# Tuning a minibinder against PhnG

PhnG is a bacterial protein of the C-P lyase system, which breaks down phosphonates. The site considered here spans two helices and the neighboring strands and loops, where greasy side chains lie beside charged ones.

Target sequence: MSSVNERPTDLPVDRSHRFELLAQLPERAAHELADHALTIVSGHVDIIVPPTVGMLMARAIDGAKGDQFNLAEILVTEARVTVNGHDGWAMVMGRRPDHALAVALIDACAEASPAVRTMVDRTIRHAASDRSASDARSWQDLAPTRVDFEISN

Starting binder, 81 residues: MEVSQDLRIFRDEEGWKIRYRVSVKEGSLEATASLPEDLLENDKSYSKDEVRELIRKLSEFRKEAERLAKEFIEFVKEASR

Folding the sequences together gives this model.
Amino acid sequence: MSSVNERPTDLPVDRSHRFELLAQLPERAAHELADHALTIVSGHVDIIVPPTVGMLMARAIDGAKGDQFNLAEILVTEARVTVNGHDGWAMVMGRRPDHALAVALIDACAEASPAVRTMVDRTIRHAASDRSASDARSWQDLAPTRVDFEISN
Amino acid sequence: MEVSQDLRIFRDEEGWKIRYRVSVKEGSLEATASLPEDLLENDKSYSKDEVRELIRKLSEFRKEAERLAKEFIEFVKEASR
């Protein structure tokens, strides 16, 4: 049954939705939230999959033909950790090893601690609201990944 | 101009490393930094401070590599003008 009548700040975020919202956090917000979560959760961290850059293929079915075809290649960075035995996982857009590791840690800590889960859910709902407002004003900035170069001789 | 980029964490004889490579027709740039030697060792558990430091190192490496990559692309553009 839907919980739409509950107050928004009291509504839990399921883990699947949390994944999506965490992946969309700005870099600084993700780093800060991971730091806060690690402060709250006592224990140790295991890195199961270090940050790894890969490609996802978005696929679609042509309605007229019924054939599958590739719609887009999406660059992502994946990471997996455990915190006190609780799995955490991340898949974030771009070549962002630090972001992927931070999100994976947040995910694991939210599973390990109800206090962290509440803090994380509040933070990501706030960020989603702020992003909607920001998109209305300044979403034309292109800044997915910056590249700095030096020629080696 | 077509630009190819690769970022990878890998292990060699010197230990664990992170590498950023940028390739264009005219050449390539590669940046590399060392990571903790015991990354992904069996039974390795990280303290909170070790994980914070790893995030910091990864962030600093990515930002520096991106800065260098931008300079390389600008250099190639000027040289081909």

Every structure here is a model, and every gain or loss in binding is computed rather than measured. Each trial mutates the best binder so far, called the reference. Mutated residues always belong to the binder, and the residues they touch belong to PhnG.

## Trial 1: R11E + S45P

R11, in the first strand, has no steady target contact. S45, in a loop, rests on PhnG's H44 and hydrogen-bonds to D46. The variant's predicted engagement with the target fades, so the reference stays.

No reliable pose emerges. Proline lacks serine's hydroxyl and constrains the backbone, which may disturb the loop, though the charge reversal could also contribute.

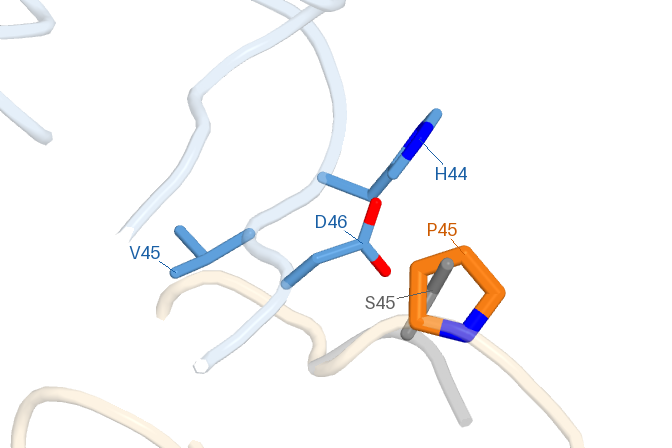
S45P beside target H44, V45 and D46, with the old side chain gray, the new one orange and target residues blue. Dashes in these pictures mark polar contacts in a single prediction; only those that persist from model to model count as bonds in the text.

## Trial 2: L40A + F72K

Loop residue L40 lies against PhnG's I47 and P50, while helical F72 touches F149. In the computational screen, this pair weakens binding sharply and is dropped.

The model cannot place the variant with confidence. Both mutations remove hydrophobic bulk, so either could cost packing at the interface or within the binder.

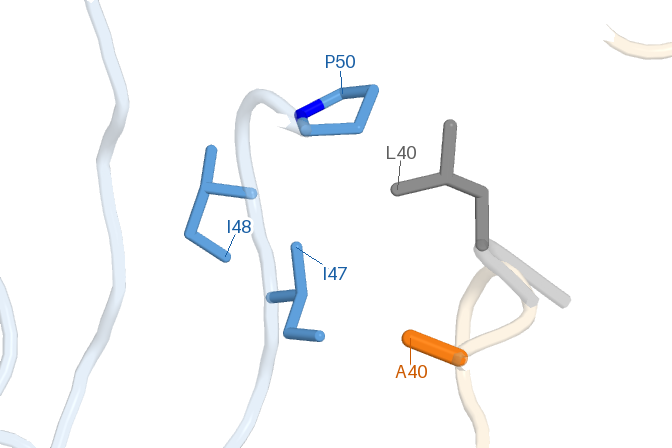
L40A laid onto the reference pose, near target I47, I48 and P50.

## Trial 3: Y46L + K48P

Y46 forms a backbone-to-backbone hydrogen bond with PhnG's V45 and packs against V45 and I47. K48, at the start of the binder's helix, touches L38. Next to the reference, the variant is predicted to bind far better, and it becomes the new reference.

The pose shifts. L46 keeps the backbone bond and the I47 contact, while P48 meets target S42 and G43. Proline often suits a helix's first turn and may steady this corner, but the two mutations' contributions cannot be separated.

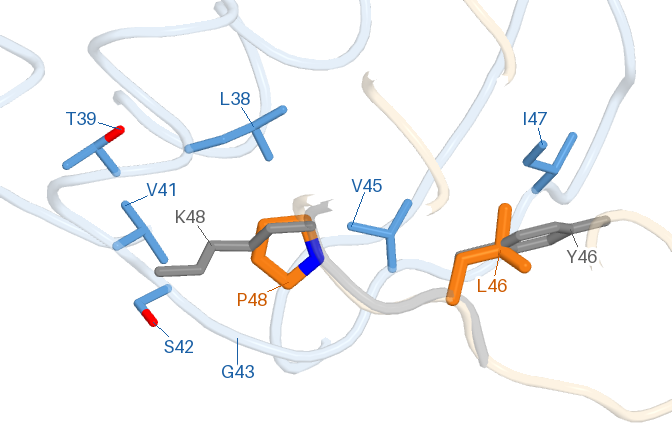
Y46L + K48P with target L38, T39, V41, S42, G43, V45 and I47.

## Trial 4: D6E + L29K

Both sit in strands: D6 grazes PhnG's R95, and L29 has no steady contact in the current pose. The computed verdict is beneficial, and both are carried forward.

Neither new residue holds a contact, although binder Q5 trades its backbone hydrogen bond to R95 for another hydrogen bond to that residue. The contacts do not explain the gain.

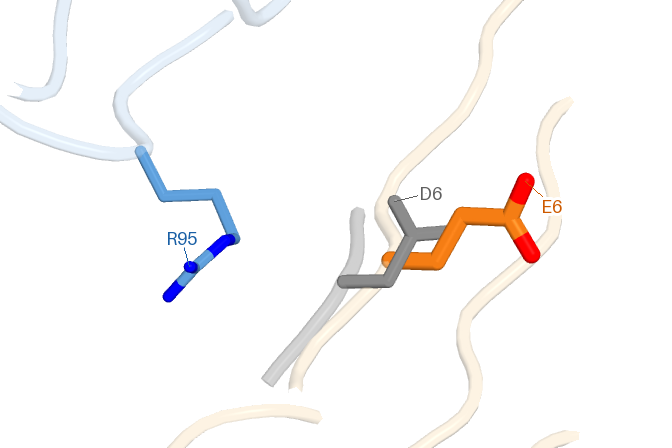
D6E near target R95.

## Trial 5: N42L

Loop residue N42 makes no lasting contact with PhnG. The change seems to help predicted binding, and it joins the reference.

L42 brushes target I47 and P50, while binder Q5 loses its hydrogen bond to R95 and some packing disappears elsewhere. Leucine plausibly suits this greasy patch better than a polar amide, though such light contact is only a tentative explanation.

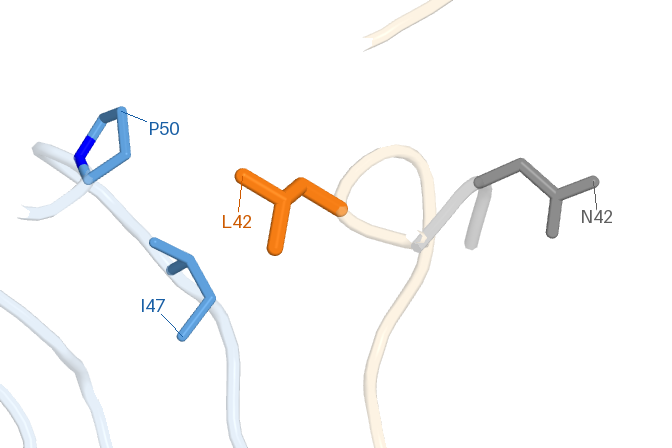
N42L near target I47 and P50, with the old binder laid onto the new pose.

## Trial 6: S59Q + R62N

On the helix, S59 hydrogen-bonds to PhnG's E27 and touches D98. R62 forms salt bridges with both and leans on R96. In this model, the pair leaves the binder about as good as before, and the reference stands.

Q59 packs against target H31 and D98, while N62 touches P97 and hydrogen-bonds to the backbone of R95. These new contacts may make up for the lost salt bridges.

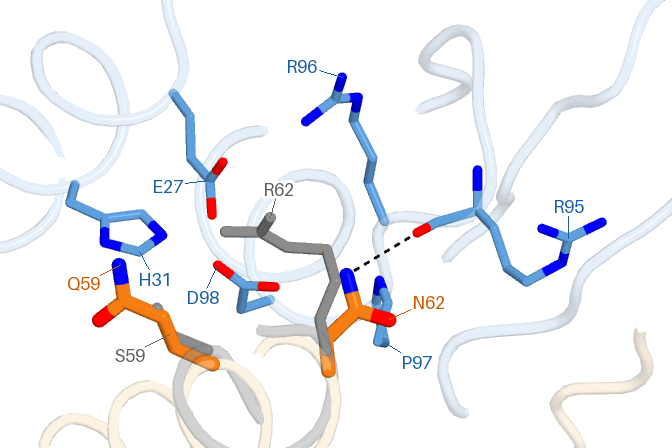
S59Q + R62N with target E27, H31, R95, R96, P97 and D98.

## Trial 7: L46I + I55E

L46 holds the backbone bond to PhnG's V45 and touches I47. Helical I55 nestles against H31, L101 and L105. Predicted engagement falls steeply, and the pair is discarded.

There is no dependable pose. Burying glutamate against leucines is the likely problem, although isoleucine's branching near the backbone could also upset the loop.

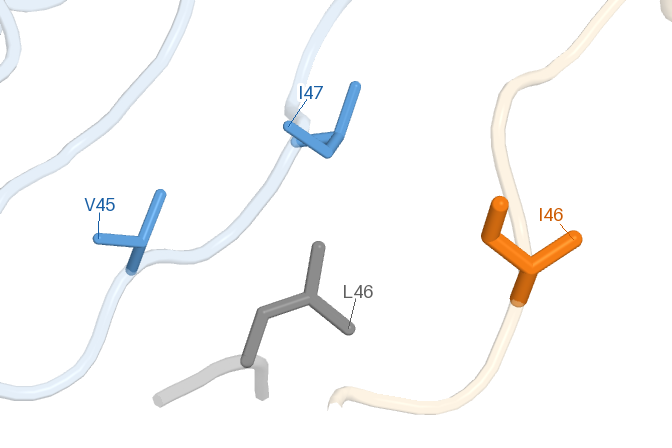
L46I laid onto the reference pose, beside target V45 and I47.

## Trial 8: K63F

K63, on the helix, forms a salt bridge with PhnG's E27. The screen predicts much weaker binding, so lysine stays.

F63 finds no steady partner, the pose shifts, and binder R52 and I55 lose packing against target D35 and L105, respectively. The charge pair probably helps hold the helix in position.

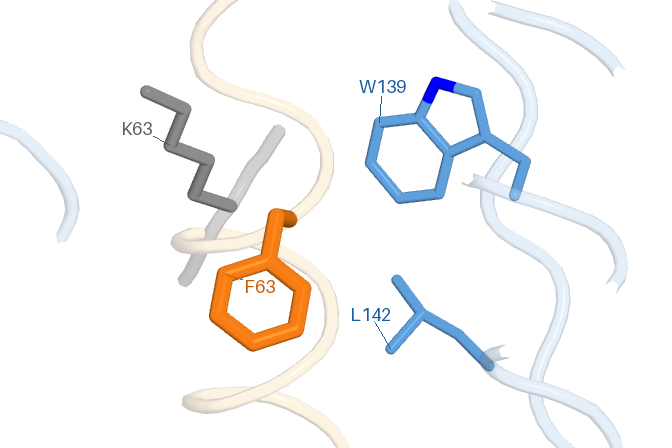
K63F with target W139 and L142, the old binder laid onto the new pose.

## Trial 9: L7Y + L42A

Strand residue L7 packs against PhnG's V53 and P97, and L42 lightly touches I47 and P50. Compared with the reference, the variant is expected to bind far worse and is set aside.

Y7 keeps leucine's partners and adds R95, but A42 loses contact and binder R62 stops packing on target R96. Giving up the favored leucine at 42 may account for some of the loss, and the larger ring at 7 may fit awkwardly.

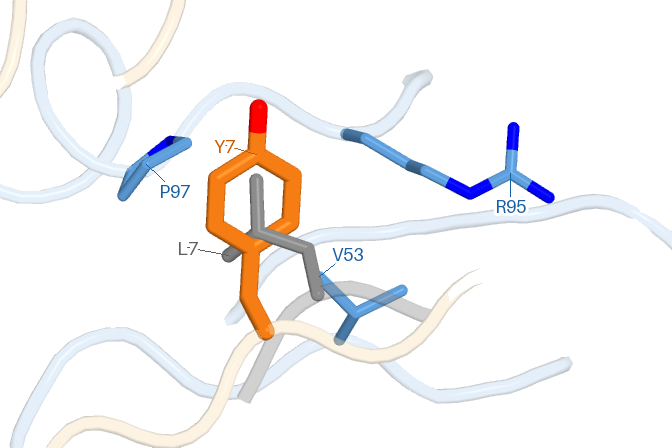
L7Y against target V53, R95 and P97.

## Trial 10: I55T + R62L

I55 sits against PhnG's H31, L101 and L105, while R62 pairs with E27 and D98. The computed verdict is strongly detrimental, and the reference is unchanged.

No convincing pose results. Threonine makes a greasy contact smaller and more polar, and leucine cannot pair with acids, so either could be responsible.

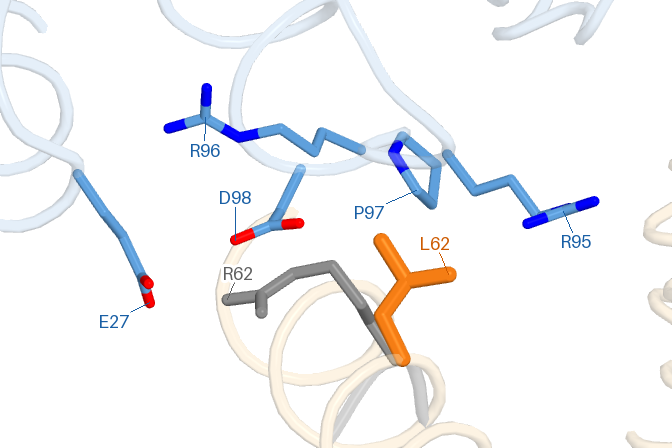
R62L laid onto the reference pose, near target E27, R95, R96, P97 and D98.

## Trial 11: Q5I

Q5, in the first strand, rests against PhnG's R95. The change seems to do little to predicted binding and is not adopted.

I5 touches the same arginine, and some extra packing appears elsewhere. The amide is apparently dispensable here.

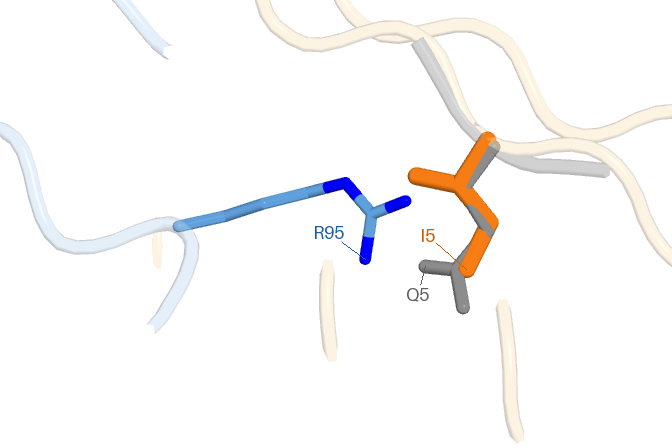
Q5I beside target R95.

## Trial 12: K63R

The lysine at 63 pairs with PhnG's E27. In this model, arginine leaves binding about level, so the reference keeps lysine.

R63 forms the same salt bridge. Together with K63F, this suggests that positive charge matters more than which residue supplies it.

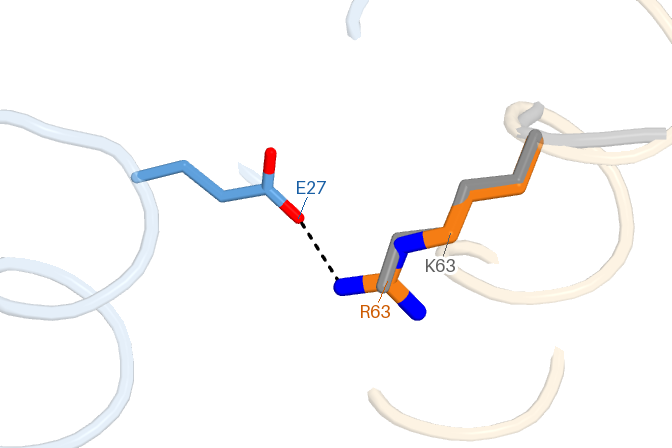
K63R beside target E27.

## Trial 13: K44I + L58Y

Loop residue K44 skims PhnG's V45 and D46, and helical L58 packs on P97 and D98. Modelled engagement drops sharply, and neither mutation is kept.

The pose becomes uncertain. Tyrosine may be too bulky for leucine's place, while isoleucine removes a positive charge near target D46.

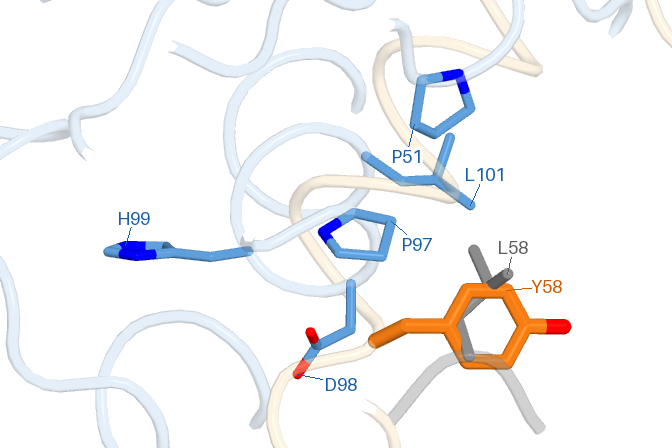
L58Y laid onto the reference pose, among target P51, P97, D98, H99 and L101.

## Trial 14: L58G + R62K

L58 covers PhnG's P97 and D98, a helical turn from R62 and its salt bridges to E27 and D98. The screen predicts a large loss of binding, so the reference holds.

The variant has no trustworthy placement. Lysine preserves the charge, making glycine the likelier cause: it removes packing and tends to loosen helices. Neither is tested alone, however.

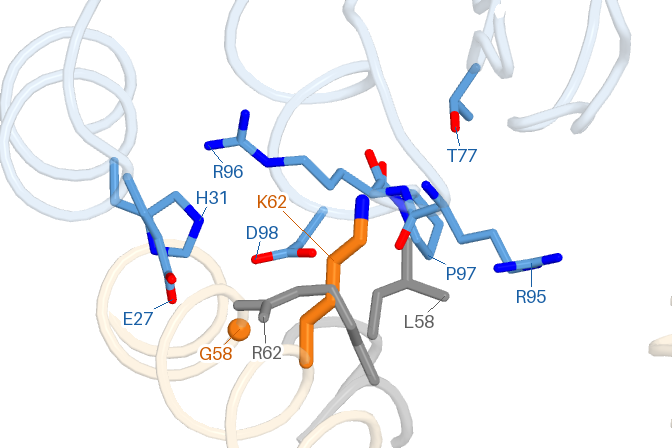
L58G + R62K laid onto the reference pose, with target E27, H31, T77, R95, R96, P97 and D98.

## Trial 15: L42N + R62G

L42 brushes PhnG's I47 and P50, while R62 reaches E27, R96 and D98. Against the reference, predicted binding is far worse, and the pair is dropped.

The model settles on no clear pose. L42N undoes an earlier gain, and glycine at 62 probably adds to the loss by removing polar contacts and making the helix more flexible.

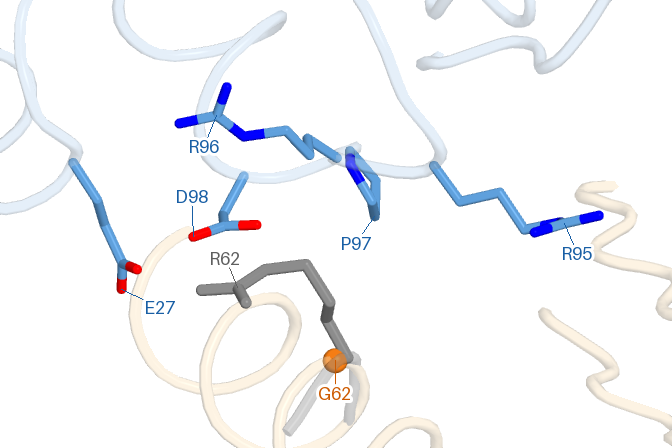
R62G laid onto the reference pose, near target E27, R95, R96, P97 and D98.

## Trial 16: L46F

L46 bonds through its backbone to PhnG's V45 and lays its side chain on I47. The computed effect is negligible, and leucine remains.

F46 preserves both contacts and adds packing on V45. Elsewhere some packing is gained, but binder R52 loses its packing and backbone hydrogen bond to target D35. The position seems to accept a ring without net benefit.

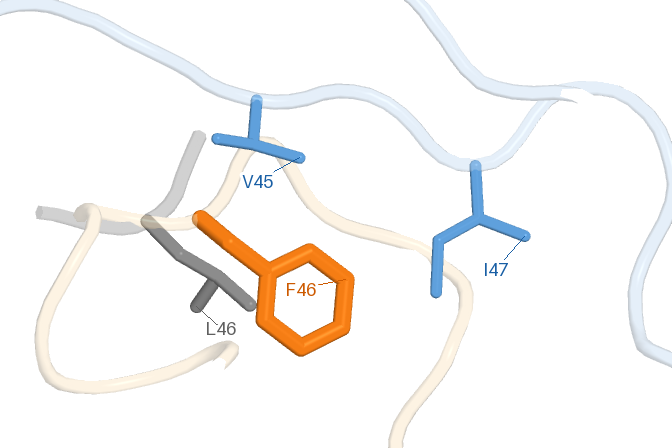
L46F against target V45 and I47.

## Trial 17: R52K + L58A

Helical R52 forms a salt bridge with PhnG's D35 and hydrogen-bonds to its backbone and to T39. L58 rests on P97 and D98. The pair seems to hurt predicted binding badly and is not kept.

No reliable complex emerges. Lysine may not reproduce arginine's hydrogen-bond network, and alanine probably leaves a gap over P97.

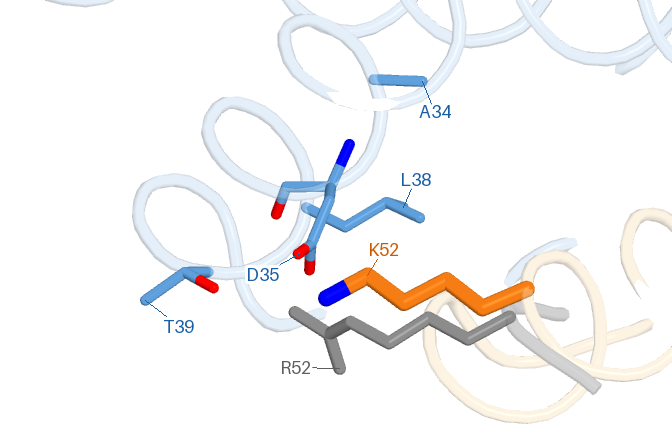
R52K laid onto the reference pose, beside target A34, D35, L38 and T39.

## Trial 18: L7G + R62A

L7 contacts PhnG's V53 and P97, and R62 bridges E27 and D98. In this model, the pair leaves the binder much worse at binding, so the reference stays.

The pose is again uncertain. Stripping hydrophobic and charged contacts together likely leaves too little grip around P97 and D98.

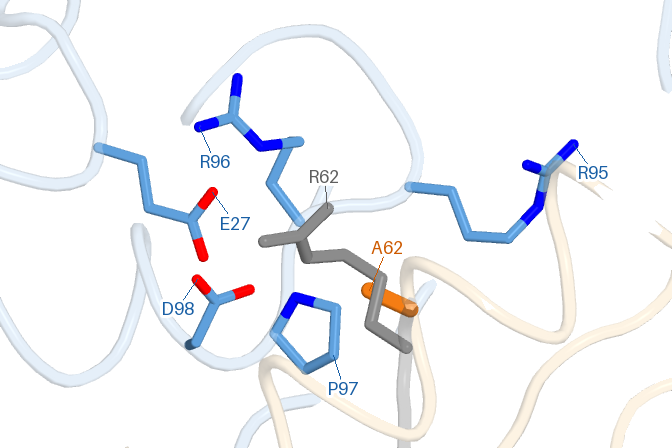
R62A near target E27, R95, R96, P97 and D98.

## What PhnG wants from a binder

The best design comes from trial 5 and carries D6E + L29K + N42L + Y46L + K48P. It has a confidently modelled interface and is predicted to bind far better than the start.

Final binder: MEVSQELRIFRDEEGWKIRYRVSVKEGSKEATASLPEDLLELDKSLSPDEVRELIRKLSEFRKEAERLAKEFIEFVKEASR

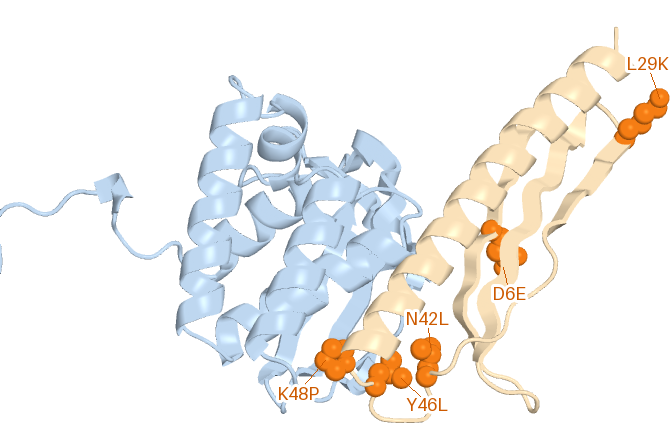
The final complex, with PhnG pale blue, the binder pale orange and side chains that differ from the start as orange spheres.

The predictions favor a helix with a hydrophobic center. Binder V51, L54, I55 and L58 cover target L38, V45, P97, L101 and L105, with binder L7 on target V53 and P97 alongside. Variants that shrink or charge I55, or shrink or enlarge L58, all score poorly, though each carries a second mutation.

Around that center, the models favor positive charges facing PhnG's acids: binder R52 at target D35, R62 at E27 and D98, and lysine or arginine at 63 for E27. Position 63 gives the cleanest evidence, while 62 tolerates asparagine when accompanied by S59Q.

In the binder's loop, they favor leucine at 42 and leucine or phenylalanine at 46, whose backbone bonds to target V45, with proline at 48 starting the helix. They argue against phenylalanine at 63 and, less directly, against proline at 45 or glycine at the contacting positions.